# Editing a minibinder against Cu-Zn superoxide dismutase

The target is superoxide dismutase [Cu-Zn] from a Gemmatimonadaceae bacterium.

Target sequence: MQYIWRAAVALTLVGCSSAKGRSEGGMEAVERGRADVMDASGRAVGNVILLRTPHGTLLTADLTNLPAGTHAMHIHSVGKCESDFESAGEHYNPGSKSHGYKNPGGRHAGDLPNIHVRSEGNARIDLLIDDLQMQAGDAALFGGDGSSIVIHAFADDYATDPAGGSGGRIACGVVRR

Starting minibinder: MELSPEFLRDLEKAIGDILYPKPTPEQRAERKARLREFLRNNPQYAQYAGFILALSAPNGFEQLQRAKKQ

Predicted complex (target, then binder):
Amino acid sequence: MQYIWRAAVALTLVGCSSAKGRSEGGMEAVERGRADVMDASGRAVGNVILLRTPHGTLLTADLTNLPAGTHAMHIHSVGKCESDFESAGEHYNPGSKSHGYKNPGGRHAGDLPNIHVRSEGNARIDLLIDDLQMQAGDAALFGGDGSSIVIHAFADDYATDPAGGSGGRIACGVVRR
Amino acid sequence: MELSPEFLRDLEKAIGDILYPKPTPEQRAERKARLREFLRNNPQYAQYAGFILALSAPNGFEQLQRAKKQ
């Protein structure tokens, strides 16, 4: 009787906890993420929205106040936009891969196509990231150290470790639920 | 990245004497302060603020040289 009671209570609590609390971390799906992107002076650059879809993560961005031309944009592995954005850490890379779409050892999960900023300083981006998972946890965008969107001064060459030769970090936004 | 020749000239005048290739922490702090002053005094360059302030990084010398070659 006591054994059955303890076993029944434990199963009930585990069932409720597993369904509700997700105590294992990293397994909870996240439907939407948002990064409000700013330059180091605190001036708004725009927003990036991450949407969970059946086909991967749909990224949309509306950006302003950037120099015209081609810029790298990446997901970085730390959700902090401090210290001239050095605090954002390295590219998000749970698979321990090399940088770049053209690199046979690539790519970082946080490596993305370049953005193209118009002469007025604006860009609109829609892209599907078919191998990015929207979930909470230590290795996911929303768990552990979090994640950030970083825009660089120069274009990503898609090949050169560790950052595609993309240069300085000119804008940053922490990814939040 | 497209930067006007006038901007690059004004920027180099303001910070060229302190844009060391391998700056000490003190030299980086001085550069950052001068870059913020430059941005404050030149509101016409506000669209470039992200690039301006990124020059406070240790590789800021190389970044400026690369931008000048465009």

Every structure and binding outcome here is a computed prediction, not a measurement.

## Step 1: S56H and Q70V

Modelling places S56H with Q70V far below the starting design, our initial template. The binder's Ser56, in helix 3, hydrogen-bonds to target Asp84, while its terminal Gln70 grazes target Phe154. The variant has no reliable placement on the target. Histidine may be too bulky to replace serine's small hydroxyl, but either edit could be responsible.

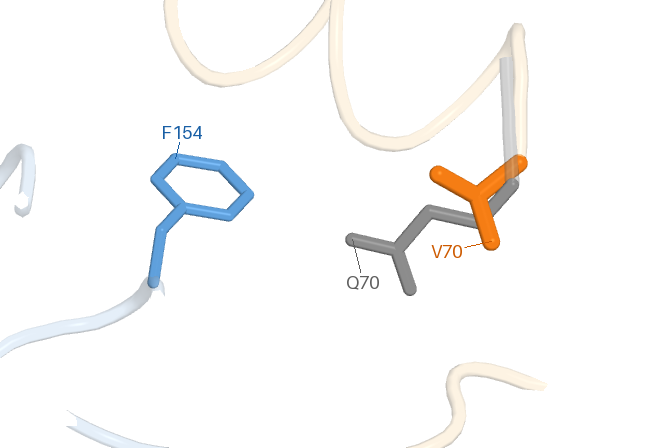
Q70V near target Phe154, overlaid on the template's pose, with the old side chain gray, the new one orange and target residues blue. Only one of the repeated predictions is pictured each time, with dashes for its possible hydrogen bonds; the text counts only contacts that most of the models share.

## Step 2: L39E

All told, the L39E variant is predicted to bind far more weakly than the template. Leu39, in binder helix 2, makes no consistent target contact, yet glutamate leaves the docking uncertain. Contacts don't explain this, though a charge in place of leucine might disturb the binder's own packing.

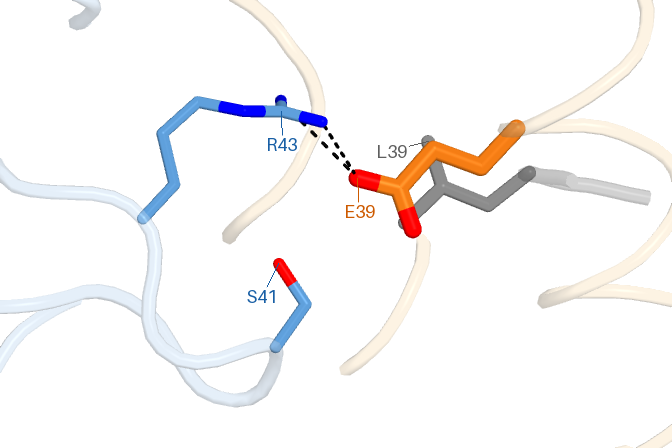
L39E with target Ser41 and Arg43.

## Step 3: G50A

The predicted binding verdict on G50A: much worse than the template. Gly50, in binder helix 3, lightly touches target Asp39 and Ile170. Adding just a methyl group leaves no convincing complex, which suggests the helix lies too close to the target to fit a side chain here.

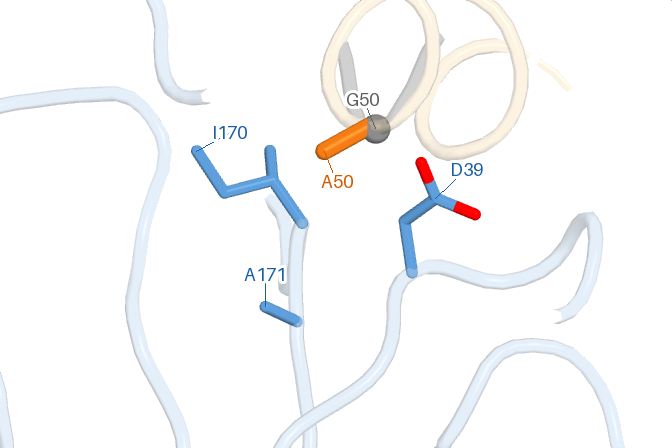
G50A overlaid on the template's pose, beside target Asp39, Ile170 and Ala171.

## Step 4: R36Y

The binder with R36Y is expected to bind far less avidly than the template. Arg36, in binder helix 2, only brushes target Ala40 and Ser41, but with tyrosine the binding mode becomes unclear. A rigid ring may fit poorly where flexible arginine can bend away.

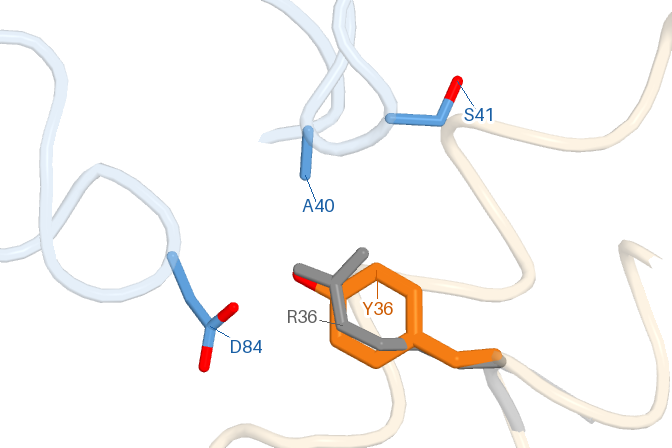
R36Y overlaid on the template's pose, with target Ala40, Ser41 and Asp84.

## Step 5: M1I and Y48N

The prediction for M1I with Y48N falls far below the template. The binder's Met1 nestles against target Pro67, His71, Ala153 and Phe154, and its Tyr48, in helix 3, rests on the same proline. The variant finds no dependable position. Branched isoleucine and small, polar asparagine could each spoil this largely nonpolar packing.

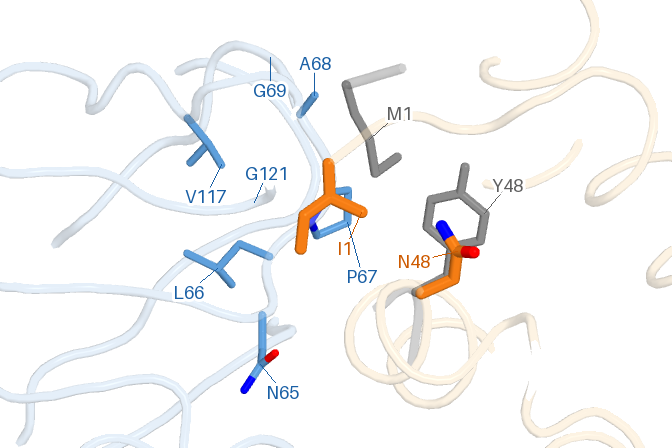
M1I and Y48N overlaid on the template's pose, near target Leu66, Pro67 and Ala68.

## Step 6: Q63N

Overall, the Q63N variant is predicted to bind more strongly than the template. Gln63, in binder helix 4, lies against target Phe154 and hydrogen-bonds to the backbone of target Gly168. Asparagine keeps the packing but lacks that bond in this model. The shorter amide may fit more comfortably, though the contacts don't account for the gain. Q63N is carried into the template.

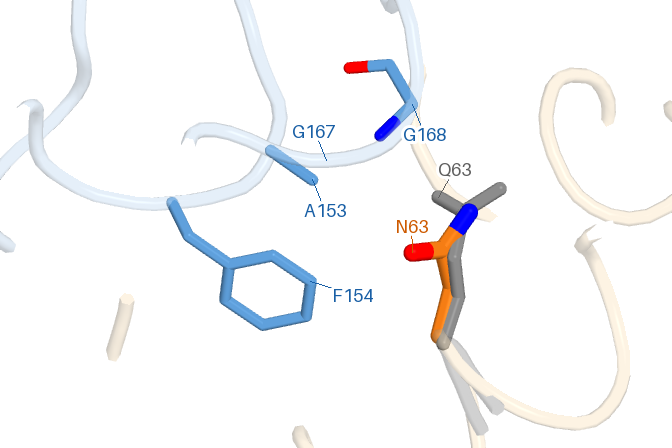
Q63N among target Ala153, Phe154, Gly167 and Gly168.

## Step 7: L53N

For L53N, the computed verdict is much weaker binding than the template. Leu53, in binder helix 3, covers target Ala40 and Ser41, whereas the asparagine variant has no settled pose. This target loop probably prefers a nonpolar partner to a short amide that needs hydrogen bonds.

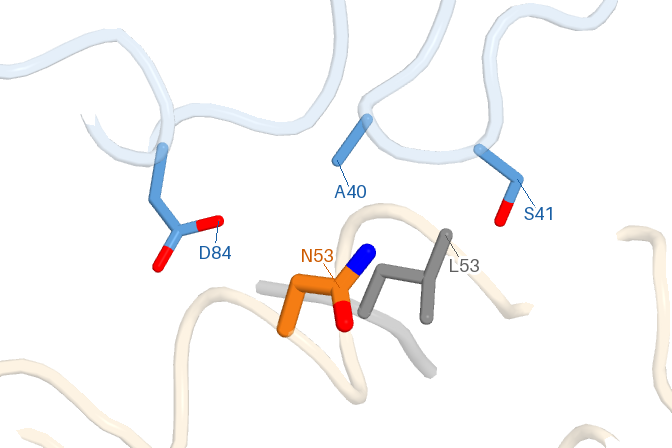
L53N with target Ala40, Ser41 and Asp84.

## Step 8: R36T

With R36T, the binder is expected to bind about as avidly as the template, and the edit is not kept. Binder Arg36 skims target Ala40, while threonine makes no lasting contact. That touch seems dispensable, so the earlier result with tyrosine more likely reflects the added ring than the missing arginine.

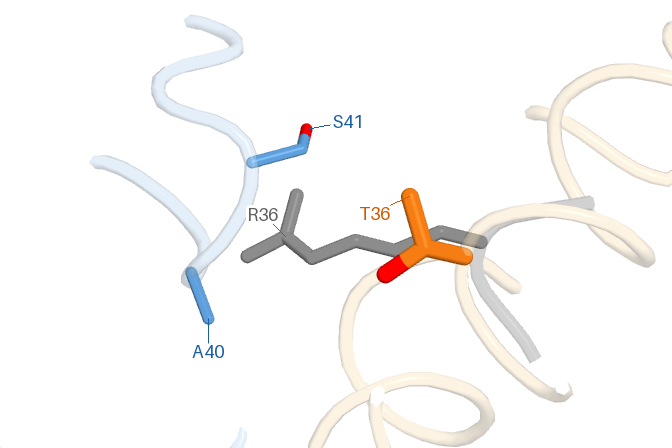
R36T beside target Ala40 and Ser41.

## Step 9: G50I

Modelling puts G50I far below the template. Binder Gly50's light contact with target Asp39 and Ile170 gives way to an uncertain complex. As with alanine, crowding is the likely cause, this time from a larger, branched side chain.

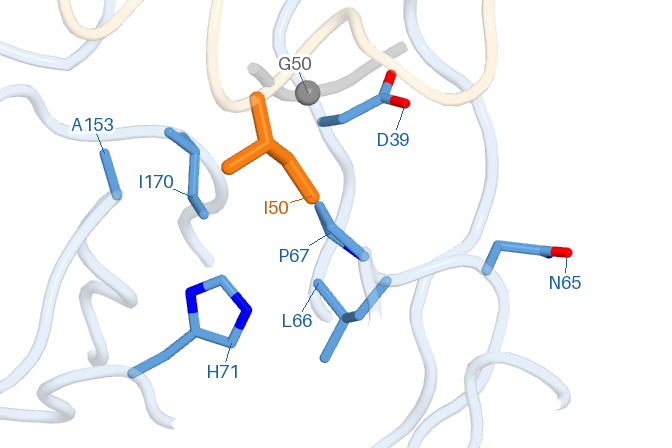
G50I with nearby target residues, including Asp39, His71 and Ile170.

## Step 10: G50L and A57S

Taken together, G50L and A57S are predicted to bind far more weakly than the template. Binder Gly50 sits by target Asp39 and Ile170, and binder Ala57, in the loop after helix 3, grazes target Asp84. No reliable pose survives. The other results at position 50 make leucine the likelier culprit, but serine is not tested alone.

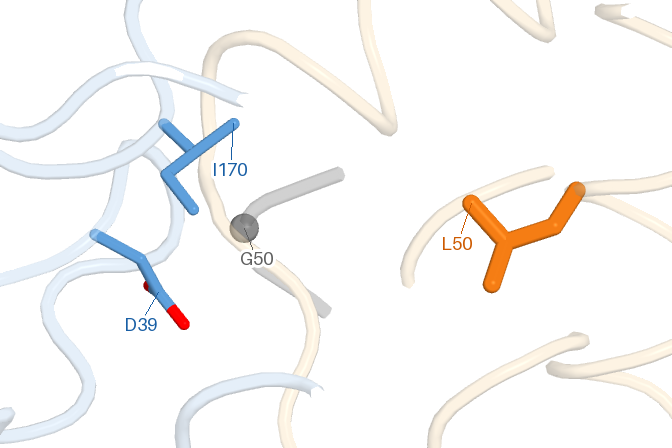
G50L overlaid on the template's pose, near target Asp39 and Ile170.

## Step 11: R66A

The modelled verdict on R66A: binding falls far short of the template. Arg66, in binder helix 4, leans on target Phe154 and hydrogen-bonds to the backbone of target Gly165. The alanine variant cannot be placed with confidence, plausibly because it gives up both the long packing surface and the hydrogen-bonding tip.

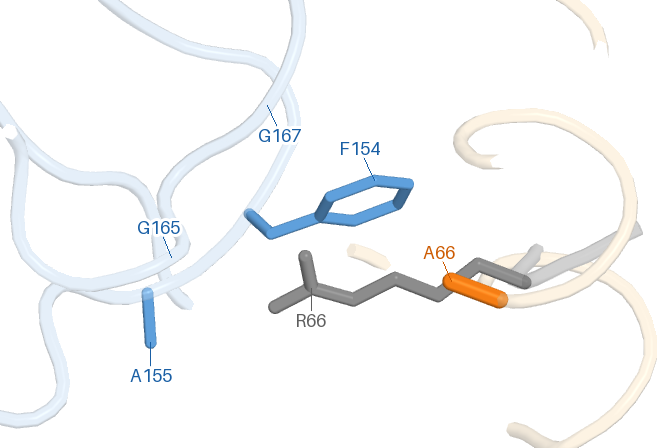
R66A with target Phe154, Ala155, Gly165 and Gly167.

## Step 12: A46N and A57H

The binder with A46N and A57H is expected to bind much less avidly than the template. Its Ala46, in helix 3, and Ala57 only brush target Arg43 and Asp84, respectively. In the variant, Asn46 makes a backbone hydrogen bond to target Arg43, and His57 both packs against and hydrogen-bonds to target Glu86.

Elsewhere, however, binder Gln47 loses its packing on target Leu66 and its hydrogen bonds to the backbones of target Leu66 and Ser119. The new contacts may come at the price of shifting the binder off a more valuable anchor.

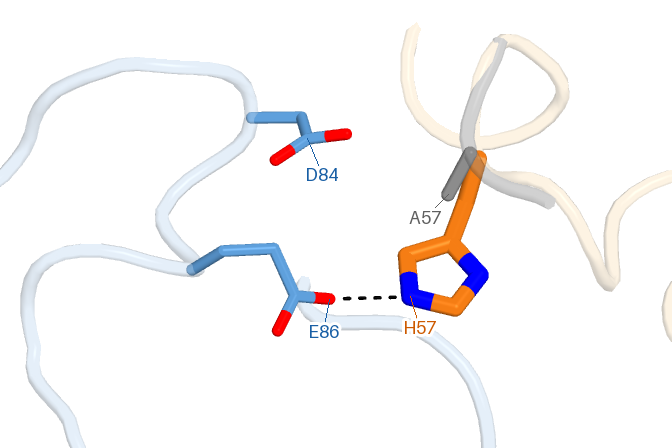
A57H beside target Asp84 and Glu86.

## Step 13: L53N and P58D

The prediction ranks L53N with P58D far below the template. Binder Leu53 rests on target Ala40 and Ser41, and binder Pro58, in a loop, just reaches target Glu86. The variant has no clear docking position. Aspartate might repel that glutamate, but L53N alone already produces a large drop.

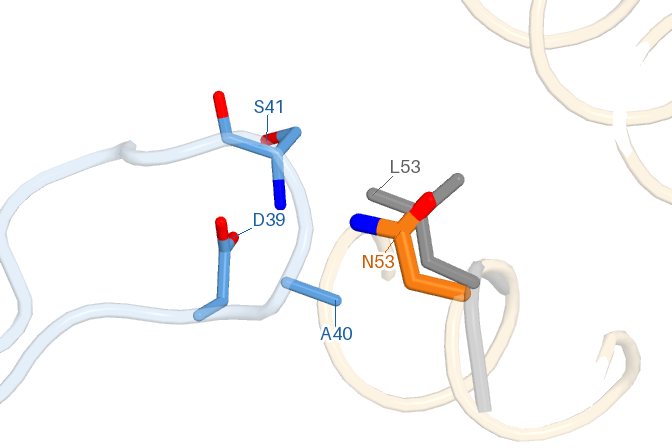
L53N near target Asp39, Ala40 and Ser41.

## Step 14: L53M and N59D

All told, the variant with L53M and N59D is predicted to bind more strongly than the template. Binder Met53 keeps leucine's packing on target Ala40 and Ser41, consistent with a nonpolar preference there. In the binder's loop, Asn59 grazes target Gly168, and Asp59 extends that light touch to Gly167. Binder Glu2 also gains packing against target Gly69.

Flexible methionine may let the binder settle better, but neither edit can be credited alone. Both join Q63N in the template.

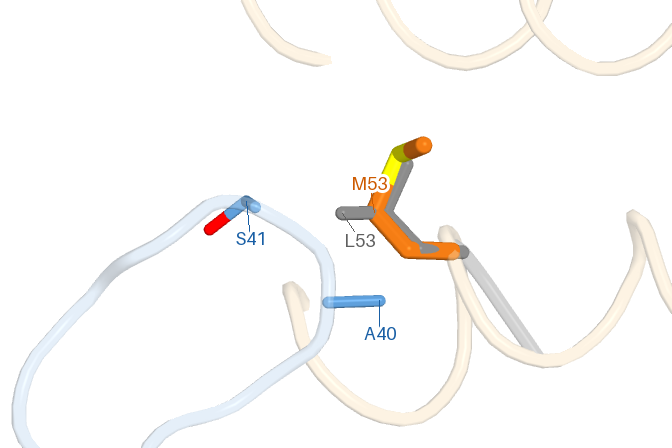
L53M beside target Ala40 and Ser41.

## Step 15: Q47F

The predicted binding verdict on Q47F: far worse than the template. Gln47, in binder helix 3, hydrogen-bonds to the target backbone at Leu66 and Ser119 and packs against target Leu66 and Gly121. Phenylalanine yields no convincing complex, probably because its bulky ring cannot supply those bonds.

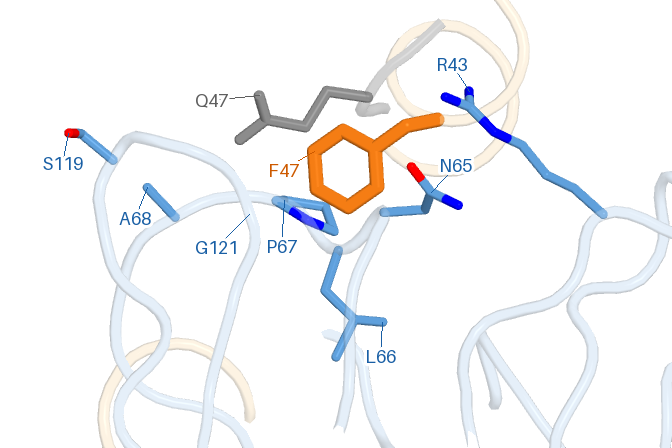
Q47F overlaid on the template's pose, with target residues including Leu66, Ser119 and Gly121.

## Step 16: R31L and L64F

With R31L and L64F, the binder is expected to bind about as avidly as the template. These positions, in binder helices 2 and 4, make no consistent target contact before or after, which may explain the tolerance. Neither edit is kept.

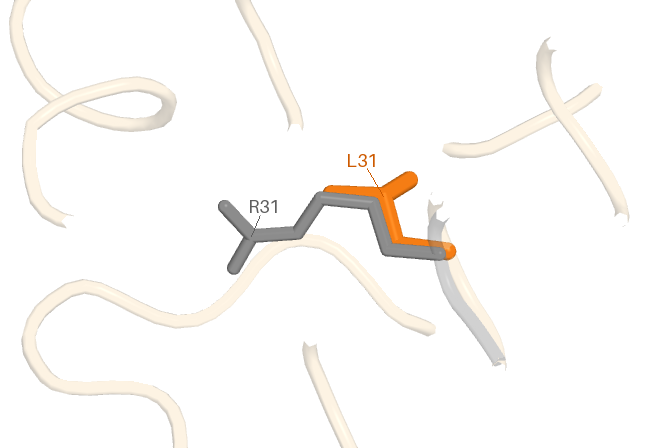
R31L, with no target residue close enough to draw.

## Step 17: M1R and S56I

Modelling places M1R with S56I far below the template. Arginine brings a charge to where binder Met1 meets target Pro67, His71, Ala153 and Phe154, while isoleucine removes the hydroxyl that links binder Ser56 to target Asp84. The resulting pose is uncertain, and either change could be the cause.

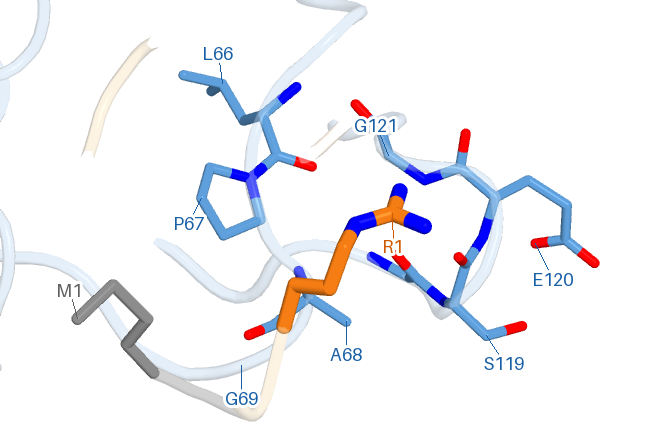
M1R overlaid on the template's pose, near target residues including Pro67, Ala68 and Glu120.

## The final design

The best design carries L53M, N59D and Q63N. It is predicted to bind far better than the start, with a confidently modelled interface.

Final sequence: MELSPEFLRDLEKAIGDILYPKPTPEQRAERKARLREFLRNNPQYAQYAGFIMALSAPDGFENLQRAKKQ

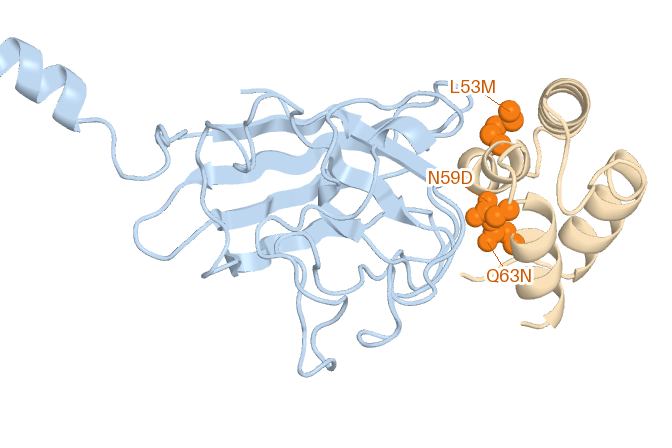
The final complex, with the target pale blue, the binder pale orange and the L53M, N59D and Q63N side chains as orange spheres.

## What this target wants

The predictions favor a close-fitting binder helix 3: Gln47 to hydrogen-bond with the target backbone, glycine at 50, and a nonpolar side chain at 53 over target Ala40 and Ser41. The preferred combination pairs binder Met53 with Asp59. In helix 4, they favor the short amide of Asn63 and the long reach of Arg66, both against target Phe154.

The modelled interface also uses binder Met1 and Tyr48 around target Pro67, and binder Ser56 against target Asp84, although these three are only edited in pairs. Binder Arg28 and Lys32, never edited, form salt bridges with the target's acidic Asp84 and Glu86 patch.

On the binder, the predictions argue against a side chain at 50, asparagine at 53, alanine at 66, glutamate at 39, and aromatic rings at 36 or 47. They also disfavor gaining new contacts at the expense of Gln47's hold on the target backbone.